Binding the strand face of ribosomal protein bS6: a design run, mutation by mutation

A small protein that is to hold this target must solve two problems at once. The middle of the site is a β-strand surface rich in greasy and aromatic side chains, which reward close, nonpolar contact. Around it lie charged side chains of both signs and loops with exposed backbone, which penalize a polar or charged partner of the wrong kind. The target is the small ribosomal subunit protein bS6 from a Pelagibacteraceae bacterium, a component of the ribosome's small subunit. The binder is a minibinder of 67 residues. Every structure and every outcome below was computed by a predictive model, and none has been tested in the laboratory.

Target sequence: MTKFEAVILLSPEISTTVRSDIVNSFNDLISDSSGKIIANEDWGLRDLIYKIDNFSKAFYNFFQIEIDGNKIENIKKTINQNENFIRHIFVKVDNHQELPTKLNYEKK
Starting binder sequence: QEDIVPELGTPEQQARVRRLDRLLDRYEARTGRRAYPRSARKLFRRGILGYYPDEVDEIRRALEAAQ

Here is the predicted structure of the unmutated complex.
Amino acid sequence: MTKFEAVILLSPEISTTVRSDIVNSFNDLISDSSGKIIANEDWGLRDLIYKIDNFSKAFYNFFQIEIDGNKIENIKKTINQNENFIRHIFVKVDNHQELPTKLNYEKK
Amino acid sequence: QEDIVPELGTPEQQARVRRLDRLLDRYEARTGRRAYPRSARKLFRRGILGYYPDEVDEIRRALEAAQ
Repeated sequence: MTKFEAVILLSPEISTTVRSDIVNSFNDLISDSSGKIIANEDWGLRDLIYKIDNFSKAFYNFFQIEIDGNKIENIKKTINQNENFIRHIFVKVDNHQELPTKLNYEKK
Repeated sequence: QEDIVPELGTPEQQARVRRLDRLLDRYEARTGRRAYPRSARKLFRRGILGYYPDEVDEIRRALEAAQ
């Protein structure tokens, strides 16, 4: 098992319910690959520096995961088939940082 | 709307992100804390996620105070 951070960028046009369903489906993708979600964090609706799929904003969802690195490419392929996912990144880390991050969404 | 410093584009914008990365490395070395997660830093470098100048200034000031 290797430690990764994942950030999933979702369409700004989806409802809260659809967004929740997508987060749950991401959890299932990780579990089905014998991985584990350690924690996740909602970064909210944020600007994109350049337009992606003609959107200027996206919902950012952050995950701390542990999974065999050889499973990541198949997870990316599944994500790429879903039009609600705008972008994804996975970054290998030595240790998971304490939450919350500076990007955590705060209601004001 | 808040100001956002873009990553992609001109060499000047790319230099700003490199300076940010060095600042964040120093901050972590000095404090033991990650001001931004590794994934956010990758998003900055790829020109997808922007960072706010006042947040960077807060990090710089916190680093100076930790001296």

On the target, W43, Y60, F62, V7, I89 and V91 form the greasy center, while E5, R46, D47 and K102 supply charge near its edges. The starting binder covered this center mainly with P37, A40, K42 and L43, and its R34 reached the loop backbone at the target's N95. Each mutant below was built on the best design so far and compared with it.

1. The first mutant combined V5I, P37A, L43E and Y52R. In the parent, binder L43 sat on the target's V7, Y60 and I89, and P37 lay against W43, F62, T101 and L103. Y52 only grazed R46, and V5 had no steady partner. With V5I + P37A + L43E + Y52R, binding came out much weaker in the prediction than for the best design so far, so the starting design stayed in place. No trustworthy placement emerged for the mutant. A likely contributor is E43, which would put a negative charge against a greasy patch.

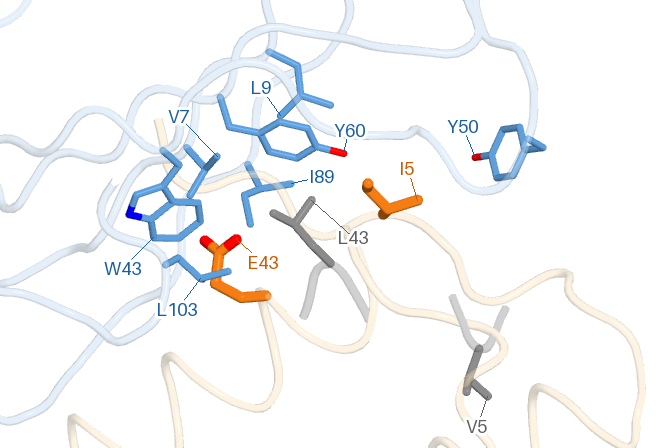
Close-up of L43E and V5I laid onto the earlier design's pose, with the old side chain gray, the new one orange and target residues V7, L9, W43, Y50, Y60, I89 and L103 blue. Each close-up shows one of several predicted models, with close polar atoms joined by dashes; some don't hold up in repeat predictions, and the text doesn't count them.

2. The next mutant carried L8T and Y36I. Binder L8 had rested on the target's Y50, and Y36 on K102 and L103. L8T + Y36I, compared with the best design so far, was predicted to reduce affinity for the target, and neither mutation was kept. T8 lost its partner and I36 kept only L103. Small gains elsewhere, including a backbone hydrogen bond from G50 to R46, did not make up for this. Both new side chains are smaller, which probably left less of the target covered.

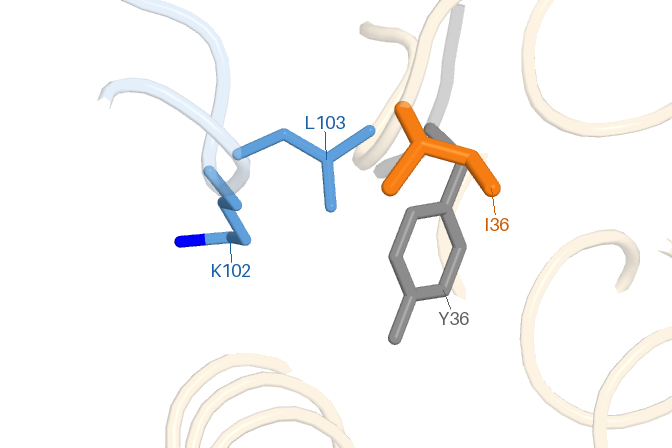
Close-up of Y36I, with target residues K102 and L103.

3. This mutant joined L49M to G50K. Binder L49 had packed against the target's Y60, and G50 had come only marginally close to I49. In the L49M + G50K variant, recognition of the target was predicted to be far poorer than in the best design so far, which therefore remained the start. The model gave no placement it could stand behind. The earlier contacts do not explain so large a loss, since methionine is nonpolar like leucine and G50 had little to lose.

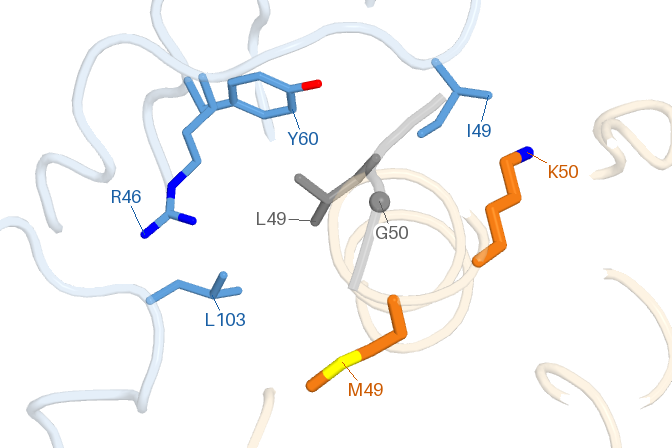
Close-up of L49M and G50K laid onto the earlier design's pose, with target residues R46, I49, Y60 and L103.

4. Four mutations came together here: Q1R, Y36H, A40G and E58D. Q1 had touched nothing steadily, Y36 covered K102 and L103, A40 sat on W43, and E58 was at the edge of reach of K102. Here Q1R + Y36H + A40G + E58D was predicted to lower binding sharply, and the starting design was retained. The binder moved on the target, and R34 lost its hydrogen bond to the backbone of N95. H36 kept L103 but not K102, G40 scarcely met W43, and D58 met nothing. Lost side-chain bulk may have loosened the fit, but no single mutation can be blamed.

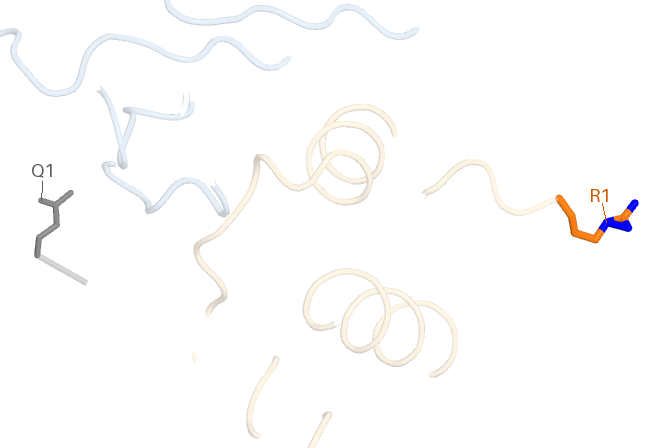
Close-up of Q1R in the mutant's pose with the old binder laid onto it; no target residue is close enough to be drawn.

5. The fifth mutant carried I48L and G50K. Binder I48 had shared a backbone-to-backbone hydrogen bond with the target's I49 and packed on Y50, while G50 made only slight contact with I49. Bearing the I48L + G50K substitutions, the binder was predicted to bind the target more strongly, and it became the best design so far. L48 now made a backbone hydrogen bond to Y60, and K50 lay against D47 and I49. A positive lysine beside a negative aspartate is a plausible source of the gain, though the two mutations were not separated.

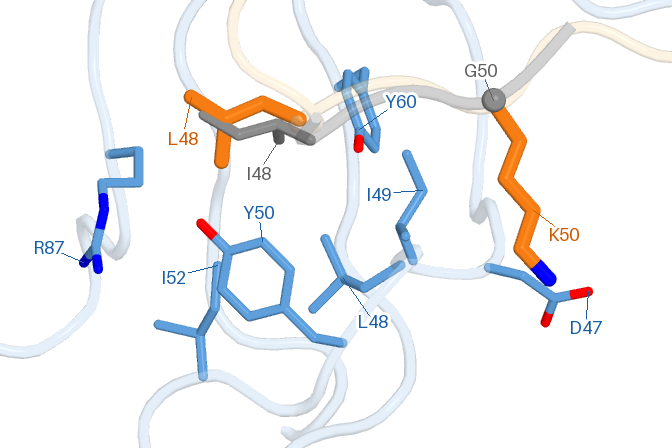
Close-up of I48L and G50K, with target residues D47, L48, I49, Y50, I52, Y60 and R87.

6. On this new parent, E55R and E58L altered the third helix. E58 had formed a salt bridge with the target's K102, and E55 had come near the same lysine. With E55R + E58L, binding came out weaker in the prediction than for the best design so far, which was left unchanged. R55 found a salt bridge with E106 instead, and R34 gained one with E5, but L58 touched nothing. Giving up the negative charge facing K102 probably cost more than the new pairings returned.

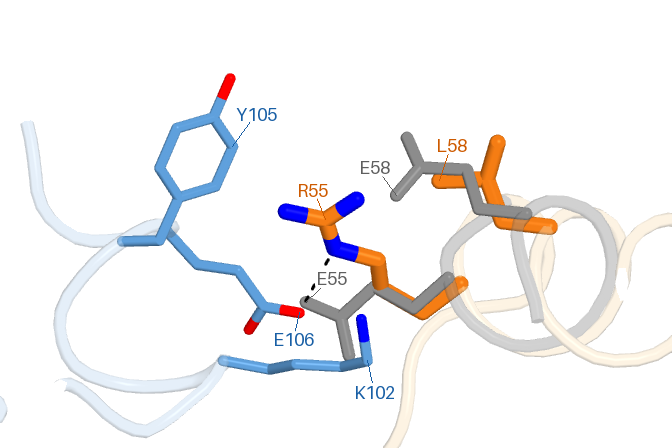
Close-up of E55R and E58L, with target residues K102, Y105 and E106.

7. This mutant combined R38A, L43G, L49Q and E58K. R38 had made a backbone hydrogen bond to the target's E5 and packed on V93. L43 covered V7, Y60 and I89, L49 covered Y60 and L103, and E58 paired with K102. R38A + L43G + L49Q + E58K, compared with the best design so far, was predicted to reduce affinity for the target by a wide margin, and nothing was carried forward. No dependable pose was found. Glycine has no side chain to cover the greasy patch, a probable part of the trouble.

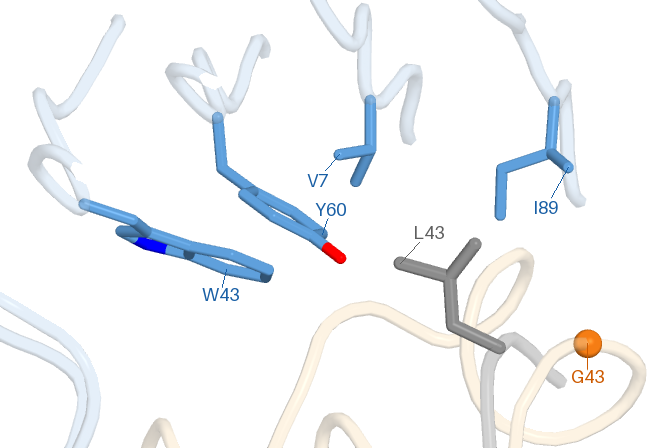
Close-up of L43G laid onto the earlier design's pose, with target residues V7, W43, Y60 and I89.

8. V5F, S39Y, L43I and G47M were introduced together. V5 had packed on the target's Y50, and G47 lay just within reach of I49 and Y50. S39 contacted E5 and held it with hydrogen bonds from both backbone and side chain, while L43 filled its usual place on V7, Y60 and I89. In the V5F + S39Y + L43I + G47M variant, recognition of the target was predicted to be far poorer than in the best design so far, which stood. Again the model offered no reliable placement. Three of the new side chains are larger than the old, so crowding is a reasonable suspicion.

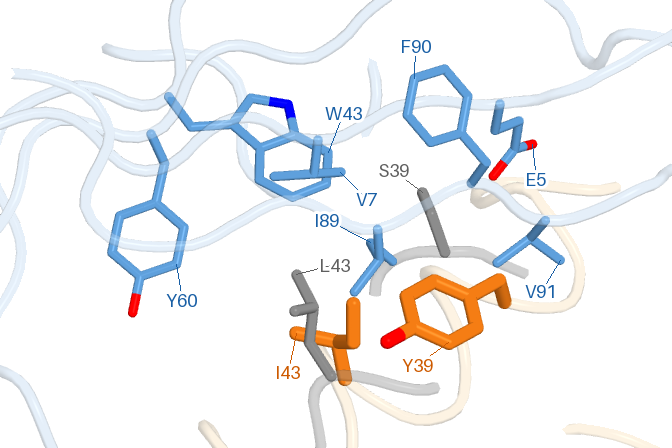
Close-up of S39Y and L43I laid onto the earlier design's pose, with target residues E5, V7, W43, Y60, I89, F90 and V91.

9. The ninth mutant paired L43M with Y52K. L43 still covered V7, Y60 and I89, and Y52 made only passing contact with the target's D47. Here L43M + Y52K was predicted to keep binding about steady, and the best design so far was not replaced. M43 held all three of leucine's partners and added W43, whereas A40 lost W43 and K52 had no lasting contact. Methionine is nonpolar and flexible, which probably lets it serve this patch much as leucine does.

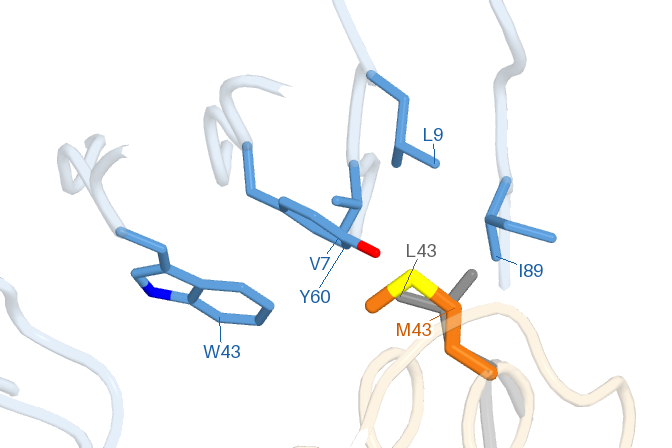
Close-up of L43M, with target residues V7, L9, W43, Y60 and I89.

10. Next came L8A and A40M. L8 had packed on the target's Y50, and A40 on W43. Bearing the L8A + A40M substitutions, the binder was predicted to bind the target less strongly, and the parent was kept. M40 stayed on W43, but A8 no longer reached Y50. Y36 also lost K102, and both P37 and L49 came away from L103. Alanine is probably too small to cover Y50 from position 8, though M40 may share the blame.

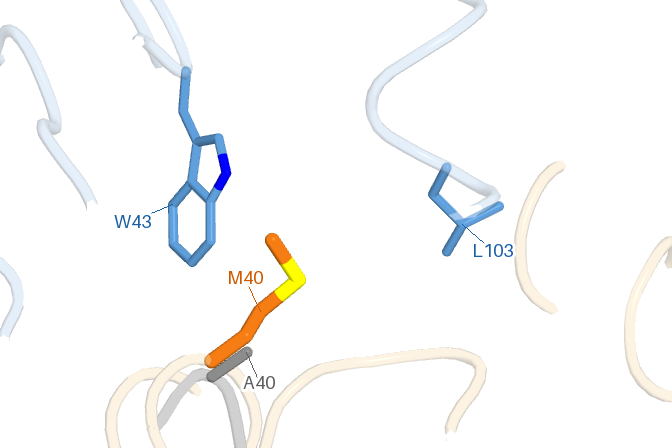
Close-up of A40M, with target residues W43 and L103.

11. This mutant joined L43M to L49A. L43 lay on V7, Y60 and I89, and L49 on the target's Y60 and L103. With L43M + L49A, binding came out much weaker in the prediction than for the best design so far, so neither mutation was retained. The pose could not be trusted. Since M43 had been tolerated alongside Y52K, suspicion falls on A49, whose short side chain would cover less of Y60 and L103.

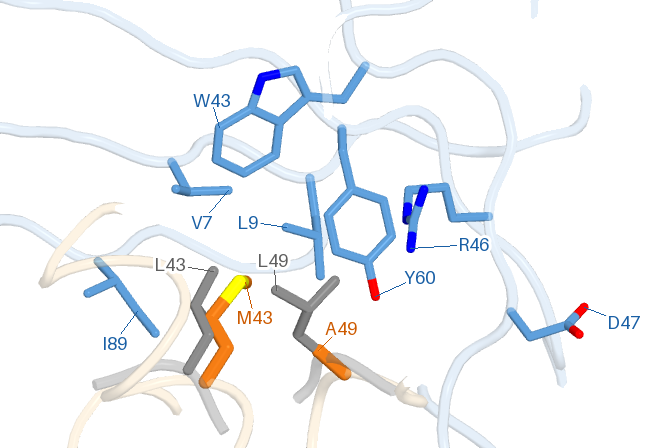
Close-up of L43M and L49A, with target residues V7, L9, W43, R46, D47, Y60 and I89.

12. E2K and S39R were tried together. E2 had no steady contact, while S39 held the target's E5 through backbone and side-chain hydrogen bonds. E2K + S39R, compared with the best design so far, was predicted to reduce affinity for the target greatly, and the parent went on unchanged. No believable placement resulted. Charge alone does not explain this, because arginine should suit E5; its much greater size is one possible reason.

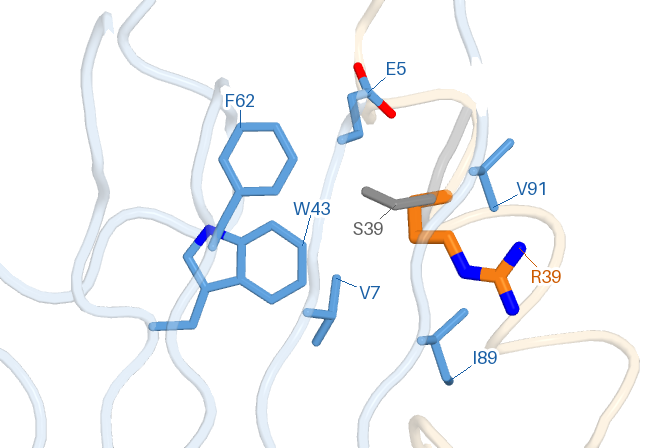
Close-up of S39R, with target residues E5, V7, W43, F62, I89 and V91.

13. Four mutations made up this mutant: L8M, K42R, L43V and E55R. L8 packed on Y50 and L43 on V7, Y60 and I89. K42 lay along I89 and V91, with a side-chain hydrogen bond to the backbone of the target's F90, and E55 came close to K102. In the L8M + K42R + L43V + E55R variant, recognition of the target was predicted to be far poorer than in the best design so far, which held its place. The modelled pose was unreliable. Valine is shorter than leucine and may have left the greasy patch partly open, but the other three changes cloud the picture.

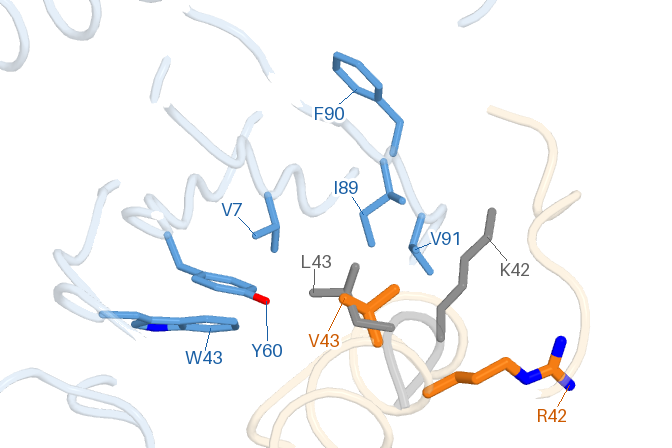
Close-up of L43V and K42R laid onto the earlier design's pose, with target residues V7, W43, Y60, I89, F90 and V91.

14. P37M and R38P changed two neighbors. P37 had covered the target's W43, F62, T101 and L103, and R38 had packed on V93 with a backbone hydrogen bond to E5. Here P37M + R38P was predicted to lower binding severely, and the parent was kept. The binder shifted, both new residues lost the target, and R34 and A40 lost their contacts with the loop and W43. Proline lacks the backbone N–H of other residues, which may be why the bond to E5 could not survive.

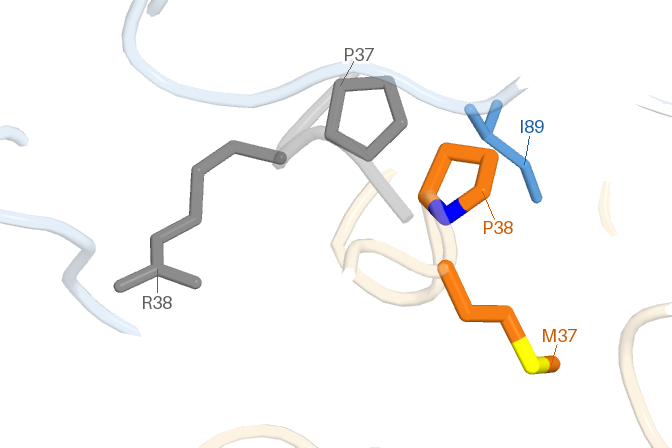
Close-up of P37M and R38P in the mutant's pose with the old binder laid onto it, and target residue I89.

15. The next mutant carried L8F, S39A, L49M and A62E. L8 packed on Y50, S39 made its paired hydrogen bonds to E5, L49 covered Y60 and L103, and A62 touched nothing. Bearing the L8F + S39A + L49M + A62E substitutions, the binder was predicted to bind the target more strongly, and it became the best design so far. F8 covered I49 as well as Y50, M49 sat on W43 and Y60, and E62 took over from E58 the salt bridge with K102. A39 kept only the backbone hydrogen bond to E5. The broader aromatic side chain at 8 and the new negative charge at 62 plausibly helped, but their shares are unknown.

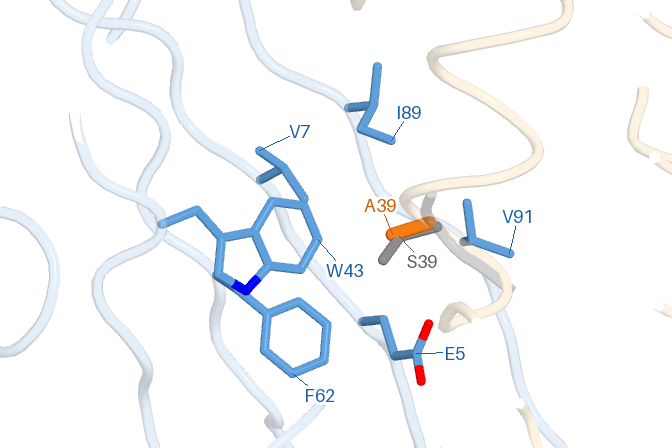
Close-up of S39A, with target residues E5, V7, W43, F62, I89 and V91.

16. On this parent, A35T, R38P, M49F and Y52R were combined. A35 packed on K102, R38 on V93 with its backbone bond to E5, and M49 on W43 and Y60. Y52 now lay against the target's R46 and D47, with hydrogen bonds to D47's side chain and backbone. With A35T + R38P + M49F + Y52R, binding came out much weaker in the prediction than for the best design so far, which remained. F49 actually touched more of the target, but the backbone bond at 38 was gone, as were hydrogen bonds from R34 and K42. R52 sat close to R46, and the repulsion of like charges is a probable part of the loss.

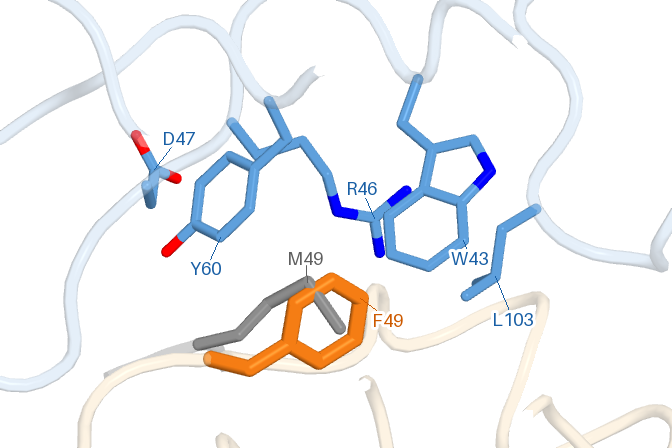
Close-up of M49F, with target residues W43, R46, D47, Y60 and L103.

17. The last mutant combined F8N with E55P. F8 had covered the target's I49 and Y50, and E55 had formed a salt bridge with R46. F8N + E55P, compared with the best design so far, was predicted to reduce affinity for the target, and the parent was not displaced. N8 scarcely met Y50, P55 met nothing, and Y52 lost its packing on R46 and D47. A small polar side chain at 8 and an uncharged one at 55 probably both suit their surroundings less well.

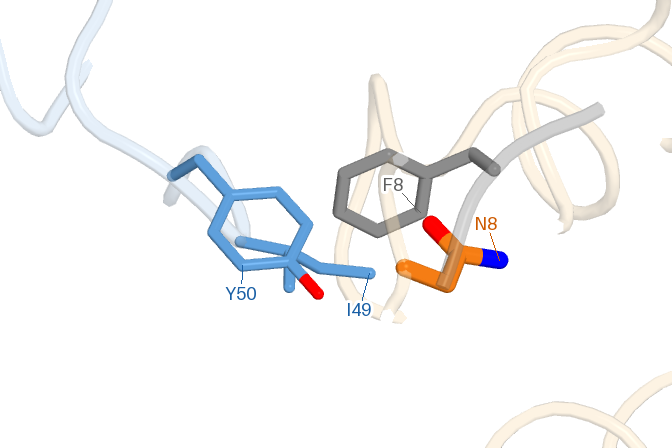
Close-up of F8N, with target residues I49 and Y50.

The best design overall was therefore the mutant from the fifteenth trial, which differs from the start by L8F, S39A, I48L, L49M, G50K and A62E and is predicted to bind more strongly than it.

Final binder sequence: QEDIVPEFGTPEQQARVRRLDRLLDRYEARTGRRAYPRAARKLFRRGLMKYYPDEVDEIRRELEAAQ

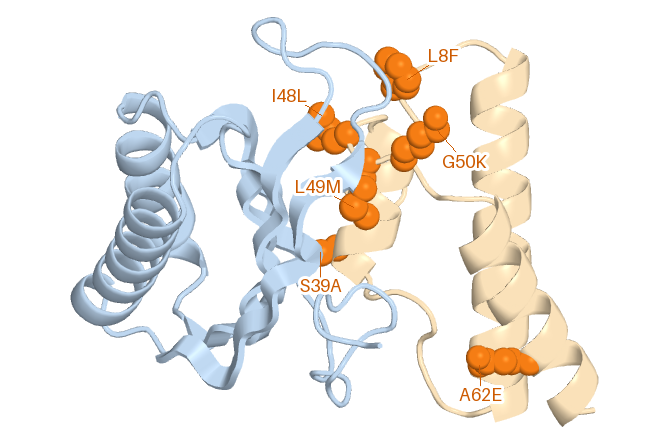
The whole final complex, with the target pale blue, the binder pale orange and the side chains that differ from the start shown as orange spheres.

What this target wants from a binder, as far as the predictions favor anything, is a greasy center with matched charges around it. Position 43 carries the core against V7, Y60 and I89. Leucine served well and methionine about equally, while glutamate, glycine, isoleucine and valine appeared only in mutants that fell far behind, always with other changes. Position 49 favors a nonpolar side chain of middling size over Y60; methionine was part of one gain and one failure, so its neighbors matter. Position 8 favors a broad nonpolar side chain, best seen as phenylalanine, over Y50, and threonine, alanine and asparagine all lost that contact.

P37 and R38 are best left alone, since every mutant that changed either fell far behind, and proline at 38 lost the backbone bond to E5 both times. Position 39 favors a small residue, serine or alanine, over tyrosine or arginine. At the charged edge, lysine at 50 suits D47, though it too appeared in one failure, and glutamates at 55 and 62 suit R46 and K102. Tyrosine at 52 is the safer choice beside R46 and D47; lysine was tolerated once, but arginine appeared only in large losses. The things to avoid are charge or missing bulk over the greasy center, large side chains facing E5, and positive charge set against R46 or K102. Because most mutations came in groups, these remain leanings for single-mutation tests to settle.